The target is a DUF4180 domain-containing protein from Eubacteriales: MKHKILESKDKTKVVRIEDESIVISDEQSFLDLFMTIAYETGENKFIISKDNLTEEFFHLSNKIAGNILQKLINYKMKLAIIGDFSNHESNALNAFIYECNQGNDIFFVESEIEALNRLSNS

The starting binder is a nanobody, numbered sequentially along its chain: QVQLVESGGGLVQPGGSLRLSCAASGFTFSDSFMIWVRQAPGKGPEWIAMIDEDGDIVRDDSTKGRFTISRDNAKNTLYLQMTSLKPEDTALYYCARRDNKTEKFDYRGPGTQVTVSS

The two are predicted to dock like this:
């Protein structure tokens, strides 16, 4: 799997996954990917692109996002997702993103620099 | 000095069974989060199962319940019971621990080879 190790100013190491073929569609595909990369790298903080998620992730009624958040918490892993989250037609999705961004486990951000900053402080 | 040593691999026919062992030393085994991972030639690693310090288990669905992780804290040993083995299970099998302070995987064993030949 294509990835690189980023390091923040405070020496926090974060894994940026740069493999466009990777698709996270449910909690099992999440576990398969992140347990593998955590083992490979020895790290527990990760960055992916919004494009690595299926569209269904953003349909909150199917519980994919909630299940993945619970697994991040349970296995003490942190995730930042880079993408454009400024355009929202769903009040529920906006509230979910806001709540996540107020927490310490999953972040929805617009740049790699912001992702690294949020993960280094988590 | 932390050590993890896998054993119990070998050559087995399709449909057969093996039990892998991972002997642990140099740390408090009962406090550790443990995982089995396999790696086939020319492929990346693939997690199989994990067991936390409380004995709670999560398995990869791809093995469809054919593999069972367990631990014996009195013997400082992690186990992987494999049944209904298939040629695609051929791989080098590793145990690894997650350090409870850093919450990162920091040690793995050298692995034990499992070969399932048709």
């Amino acid at each position: 799997m294509k990835h690189k190790i980023l390091e923040s100013k405070d020496k926090t190491k974060v894994v940026r996954i740069e493999d466009e073929s990777i698709v996270i569609s449910d909690e099992q595909s999440f576990l398969d990917l992140f347990m593998t990369i955590a083992y490979e790298t020895g790290e527990n903080k990760f960055i992916i692109s919004k494009d690595n998620l299926t569209e269904e992730f953003f349909h909150l009624s199917n519980k994919i996002a909630g299940n993945i958040l619970q697994k991040l918490i349970n296995y003490k892993m942190k995730l930042a997702i880079i993408g454009d989250f400024s355009n929202h037609e769903s009040n529920a999705l906006n509230a979910f993103i806001y709540e996540c961004n107020q927490g310490n486990d999953i972040f929805f951000v617009e740049s790699e620099i912001e992702a690294l900053n949020r993960l280094s402080n988590s | 000095q932390v050590q993890l040593v896998e054993s119990g691999g070998g050559l087995v026919q399709p449909g057969g069974s093996l039990r892998l062992s991972c002997a642990a030393s140099g740390f408090t085994f009962s406090d550790s989060f443990m995982i089995w991972v396999r790696q086939a030639p020319g492929k990346g690693p693939e997690w199989i199962a994990m067991i936390d310090e409380d004995g709670d288990i999560v398995r990869d669905d791809s093995t469809k319940g054919r593999f069972t992780i367990s631990r014996d804290n009195a013997k400082n040993t992690l186990y992987l019971q494999m049944t209904s083995l298939k040629p695609e299970d051929t791989a080098l099998y590793y145990c690894a621990r997650r350090d409870n302070k850093t919450e990162k995987f920091d040690y793995r064993g050298p692995g034990t080879q499992v070969t399932v030949s048709s």

All the structures and binding outcomes here are computed, and none is measured.

## E53P

The binder's E53 sits in CDR2 and makes no lasting contact with the target. Frankly, is E53P bad news for binding?

Yes, predicted binding suffers, and the starting sequence remains our working design. P53 does not engage the target either, while the binder's E103 loses its salt bridge to target K76. Proline restricts the backbone and might disturb the loop, but the contacts at position 53 do not explain the result.

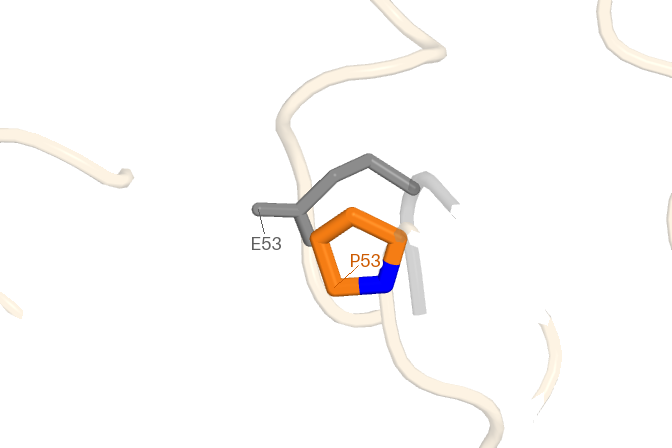
E53P, with the old side chain in gray and the new one in orange; target residues, blue in these close-ups, are too distant to appear here. In every panel, a dashed line is a polar contact in that particular model; the text follows the consensus of the predictions, so the two can differ.

## R98H

In CDR3, the binder's R98 forms a hydrogen bond with the backbone of target Y75. Should we prioritize R98H when choosing which binders to make?

There is no particular reason to: predicted binding is about the same, so R98 stays. Histidine gives up the hydrogen bond and rests against target K76. Elsewhere, binder I35 meets target Y39, binder V58 leaves target Y75, and binder E103 loses its salt bridge. The new packing may roughly offset these losses.

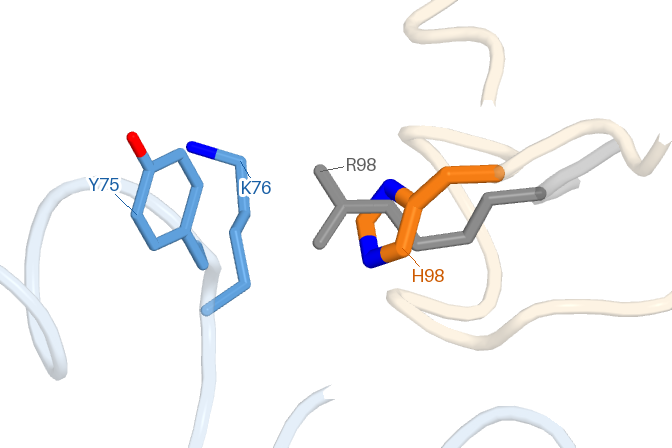
R98H beside target Y75 and K76.

## K104R

Further along CDR3, K104 lies against target G42 and E43, forming a salt bridge with the latter. Is K104R an upgrade over the working design?

No, it is a predicted downgrade, and we keep lysine. The mutant has no reliable pose, so its contacts cannot be read. Arginine preserves the positive charge, which suggests that the site also cares about shape and may not accommodate a broad, flat guanidinium group.

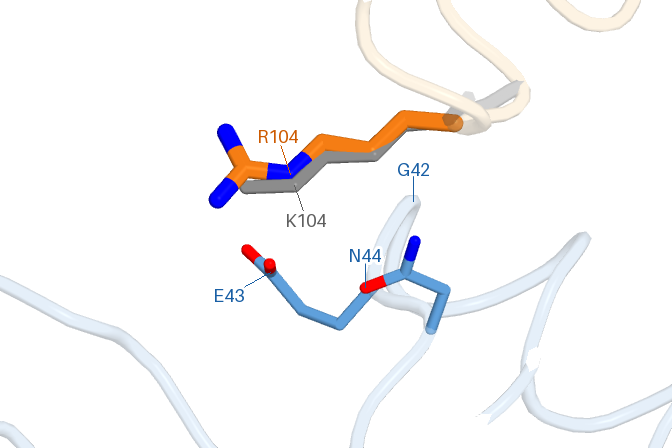
K104R with target G42, E43 and N44.

## E103V

The binder's E103, also in CDR3, hydrogen-bonds through its backbone to target N44, and both touches and forms a salt bridge with target K76. Would you call E103V a gain, a loss or neutral?

A large loss in predicted binding, so E103 stays. No trustworthy pose emerges. Valine removes the negative charge and branches close to the backbone, and either change could unsettle this stretch of the loop.

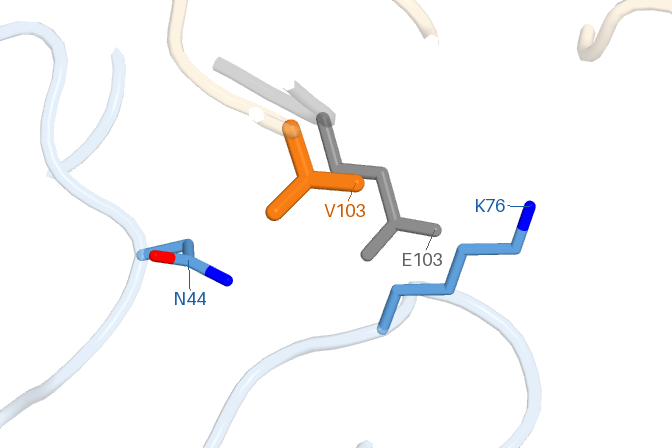
E103V near target N44 and K76.

## F33G

In CDR1, the ring of F33 rests on target M35 and Y75. May I ask whether F33G is bad news for binding?

No, it is good news: predicted binding improves, and this mutant becomes the working design. G33 has no stable contact with the target, and the salt bridge from binder E103 to target K76 disappears, so the contacts do not account for the gain. Perhaps the ring crowds its neighbours, or glycine lets the backbone settle more comfortably.

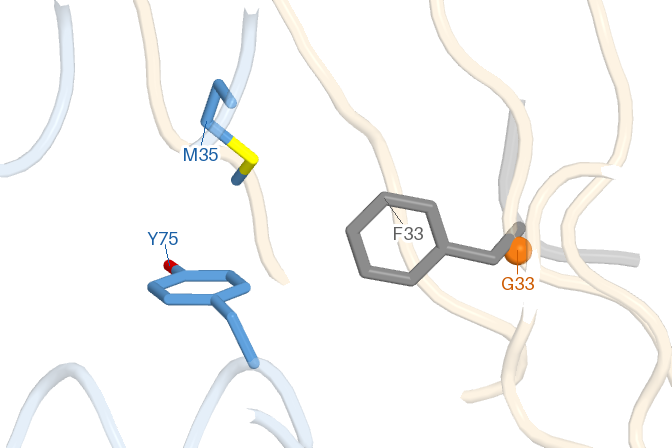
F33G beside target M35 and Y75.

## V58I, R98G and E103G

The binder's V58, in CDR2, touches target Y75, whose backbone bonds to binder R98, while binder E103 meets target N44 and K76. In plain terms, do V58I, R98G and E103G together hurt binding?

Yes, predicted binding suffers badly, and none is kept. I58 reaches target L31, K71 and Y75, and binder F105 picks up target M35. However, G98 loses hold of the target, and G103 only grazes target N44, Y75 and K76. Stripping these CDR3 side chains and loosening the loop probably outweighs the added packing, though the effects cannot be separated.

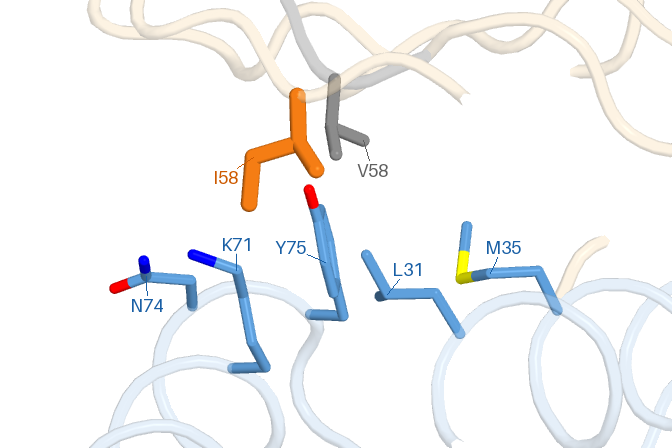
V58I among target L31, M35, K71, N74 and Y75.

## E53P, I57T and R98K

Neither E53 nor I57 in CDR2 holds a contact with the target, whereas binder R98 bonds to the backbone of target Y75. Does a mutant with E53P, I57T and R98K deserve priority?

Yes, predicted binding rises, and all three replacements enter the working design. K98 preserves the hydrogen bond, P53 and T57 stay out of the interface, and binder D60 gains a hydrogen bond to target Q28. Recall that E53P alone is unfavorable in the starting sequence. Its companions may outweigh it, or its effect may depend on the background, so no single replacement earns the credit.

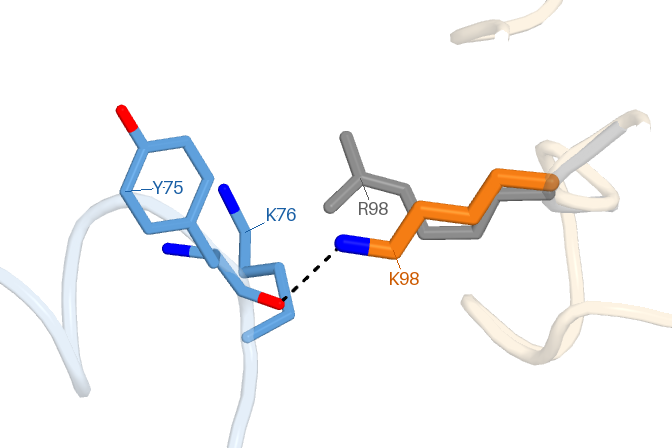
R98K next to target Y75 and K76.

## K104L

The binder's K104 now lies against target G42 and N44, still in a salt bridge with target E43. Is K104L an upgrade?

No, it is a steep downgrade in predicted binding, with no dependable pose, and we set it aside. Leucine offers a hydrocarbon surface but cannot pair with a carboxylate, which probably makes it a poor partner for this polar target loop.

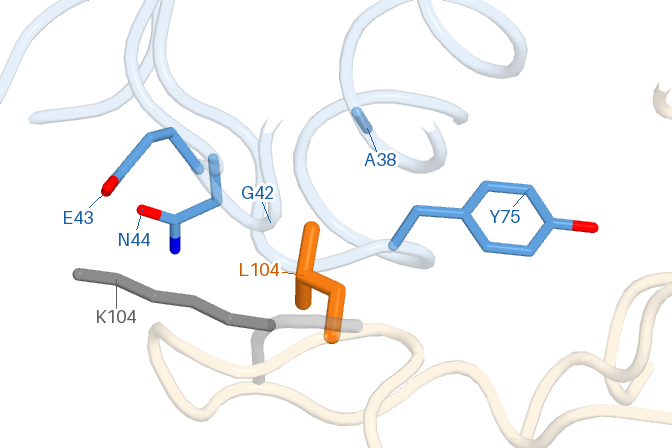
K104L with target A38, G42, E43, N44 and Y75.

## K98W, E103Q and F105D

Within CDR3, K98 bonds to the backbone of target Y75, E103 engages target N44 and K76, and F105 sits on target A38 and Y39. How would you classify K98W, E103Q and F105D together: gain, loss or neutral?

A heavy predicted loss, leaving the working design unchanged. The mutant cannot be placed on the target with confidence. Tryptophan adds bulk, glutamine removes a charge, and aspartate puts a charge where an aromatic ring fits. Any of these could contribute.

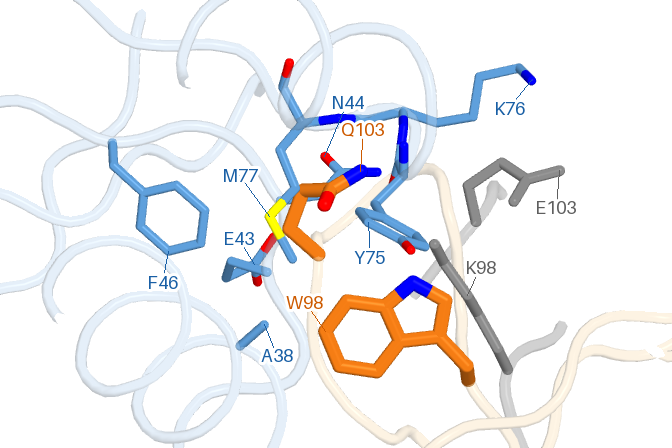
E103Q and K98W, with the mutant laid onto the earlier design's pose, near target residues including N44, Y75 and K76.

## I35N, T102D and K104L

I35 in CDR1 just brushes target Y39. In CDR3, the backbone of T102 bonds to target N44, and K104 pairs with target E43. If you don't mind my asking, are I35N, T102D and K104L bad news?

Yes, very bad news for predicted binding, and we take none forward. There is no credible pose to inspect. K104L alone already does severe damage in this background, so we learn little about the other two replacements.

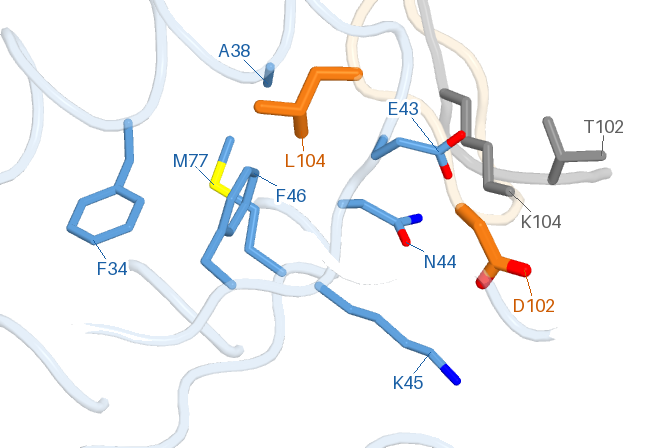
K104L and T102D, with the mutant superimposed on the earlier design's pose, near target residues including E43, N44 and K45.

## T102L, K104H and F105L

The binder's T102 and K104 hold the target loop from G42 to N44, and its F105 covers A38 and Y39 on the adjoining target helix. Honestly, do T102L, K104H and F105L spell trouble?

Yes, predicted binding falls sharply, the pose is uncertain, and the working design stands. Histidine is shorter than lysine and mostly uncharged, so losing the salt bridge to target E43 is a plausible cause. Either leucine could share the blame.

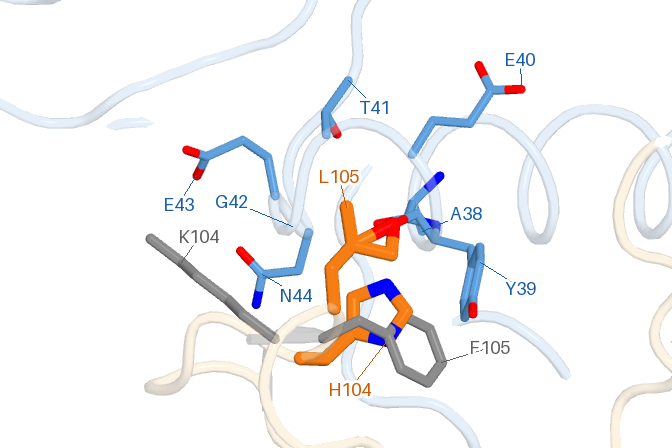
K104H and F105L along target residues A38 to N44.

## K104Q

Consider the binder's K104 on its own again, touching target G42 and N44 and paired with target E43. Should K104Q move up our list of binders to make?

No, move it well down: expected binding drops steeply, and lysine stays. No convincing pose is found. Glutamine is polar and fairly long, but neutral. Taken with arginine and leucine, it suggests that the site needs both the charge and the slender shape of lysine.

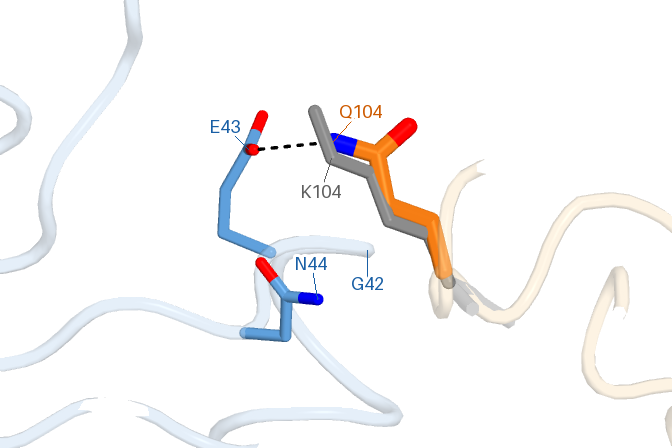
K104Q facing target G42, E43 and N44.

## F105Y

The ring of binder F105 lies on target A38 and Y39. Is F105Y, which adds a hydroxyl, an upgrade over the working design?

No, it is a major predicted downgrade, so we retain phenylalanine. Y105 touches the same target residues. In the binder's framework, W47 gains a backbone hydrogen bond to target T36 but loses its bond to target D32, and D60 loses its bond to target Q28. The hydroxyl may be costly to bury, or it may nudge the binder along the target helix.

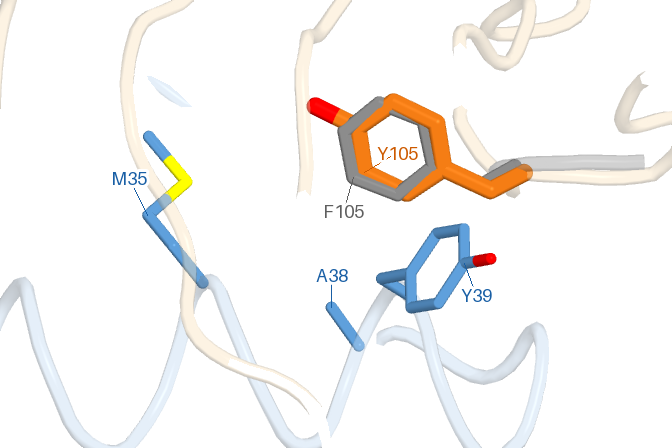
F105Y against target M35, A38 and Y39.

## K98T

The binder's K98 donates a hydrogen bond to the backbone of target Y75. Is K98T a gain, a loss or neutral?

A large predicted loss, with no reliable pose, and K98 remains. Threonine is probably too short to reach. Yet histidine gives up that bond at no clear cost in the starting sequence, while touching target K76 instead. What matters may therefore be reaching this patch in some way.

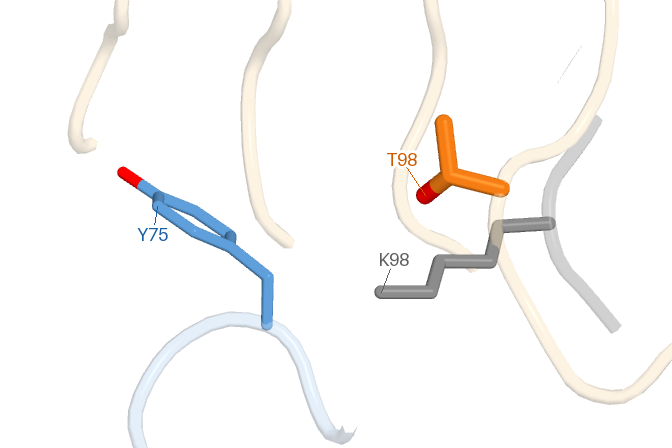
K98T near target Y75, with the mutant laid onto the earlier design's pose.

## M50F

In CDR2, M50 nestles against target M35 and Y75. Might I ask whether M50F is bad news for the binder?

No, it is good news: modelled binding improves, and F50 joins the working design. It touches the same target residues, and its rigid ring may fit the methionine and tyrosine more snugly. Backbone hydrogen bonds also appear from binder W47 to target T36 and from binder R59 to target Q28, while binder D60 lets go of Q28.

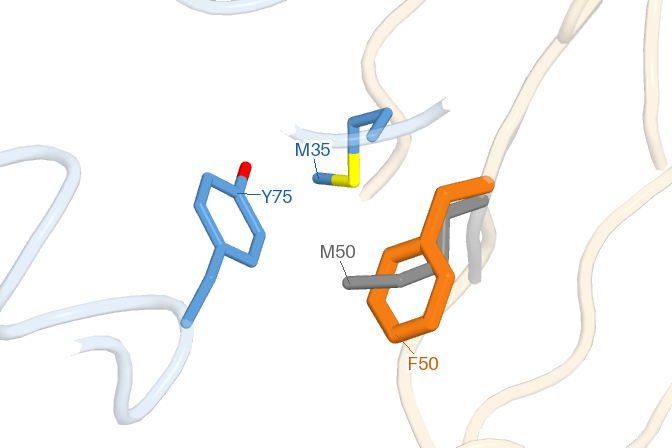
M50F beside target M35 and Y75.

## F105P

Back in CDR3, F105 still covers target A38 and Y39. Bluntly, is F105P bad for binding?

Yes, predicted binding suffers greatly, and the mutant is dropped. Its placement is too uncertain to assign contacts. Proline removes the aromatic surface and constrains the backbone, so it may spoil both the packing and the shape of the loop.

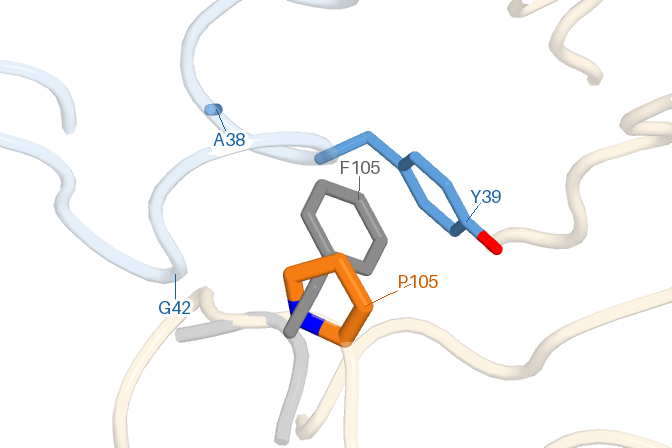
F105P with target A38, Y39 and G42.

## E103Q

The binder's E103 bonds through its backbone to target N44 and leans on target K76, now without a salt bridge. Should we prioritize E103Q?

No, predicted binding falls a long way, and we keep glutamate. Q103 makes the same contacts, so they do not explain the drop. Valine and glycine also remove the charge and also appear in much poorer mutants, hinting that attraction to target K76 may matter even without a persistent salt bridge.

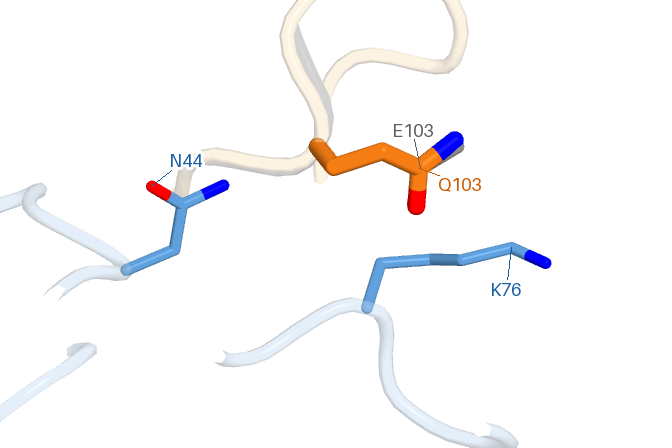
E103Q alongside target N44 and K76.

## T102Q

T102, in CDR3, makes a backbone hydrogen bond with target N44. Is T102Q an upgrade over the working design?

No, it is a predicted downgrade, and threonine stays. Q102 retains the bond, so the contacts offer no explanation. The short, branched side chain of threonine may help hold the loop in shape.

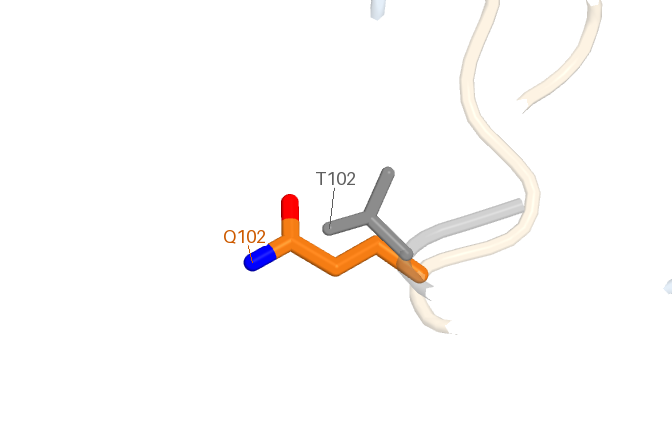
T102Q, with no target residue near enough to be drawn.

## What this target wants

The best design overall carries F33G, M50F, E53P, I57T and R98K. It is predicted to bind far better than the start, with a confidently modelled interface.

Its sequence is: QVQLVESGGGLVQPGGSLRLSCAASGFTFSDSGMIWVRQAPGKGPEWIAFIDPDGDTVRDDSTKGRFTISRDNAKNTLYLQMTSLKPEDTALYYCARKDNKTEKFDYRGPGTQVTVSS

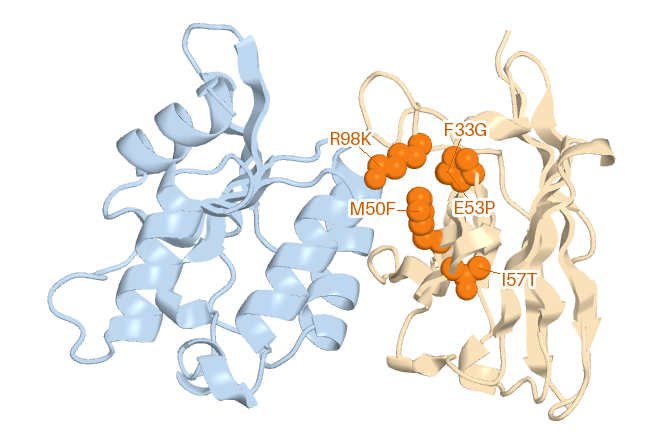
The whole final complex, with the target in pale blue, the binder in pale orange and the side chains that differ from the start as orange spheres.

The predictions favor a binder that lays hydrophobic side chains across the target's helices. Binder W47 covers target L31, D32 and M35, while binder V37, P45, A96 and R108 gather around target Y39, although none of these positions is varied here. Phenylalanine is preferred at binder position 50, against target M35 and Y75, and at 105, against target A38 and Y39. More contact is not always better, since glycine outperforms phenylalanine at binder position 33.

Toward the target's loops, the predictions favor a precisely fitted, polar CDR3. That means lysine at 104 for target E43, glutamate at 103 beside target K76, and threonine at 102, with the last two making backbone hydrogen bonds to target N44. At binder position 98, lysine or arginine reaches the backbone of target Y75, and histidine appears tolerable in the starting sequence.

The predictions argue against neutralizing the binder's E103 or K104, or putting a short side chain at 98. They also discourage assuming that a similar residue is a safe one: K104R lowers computed binding, and E103Q and F105Y lower it greatly.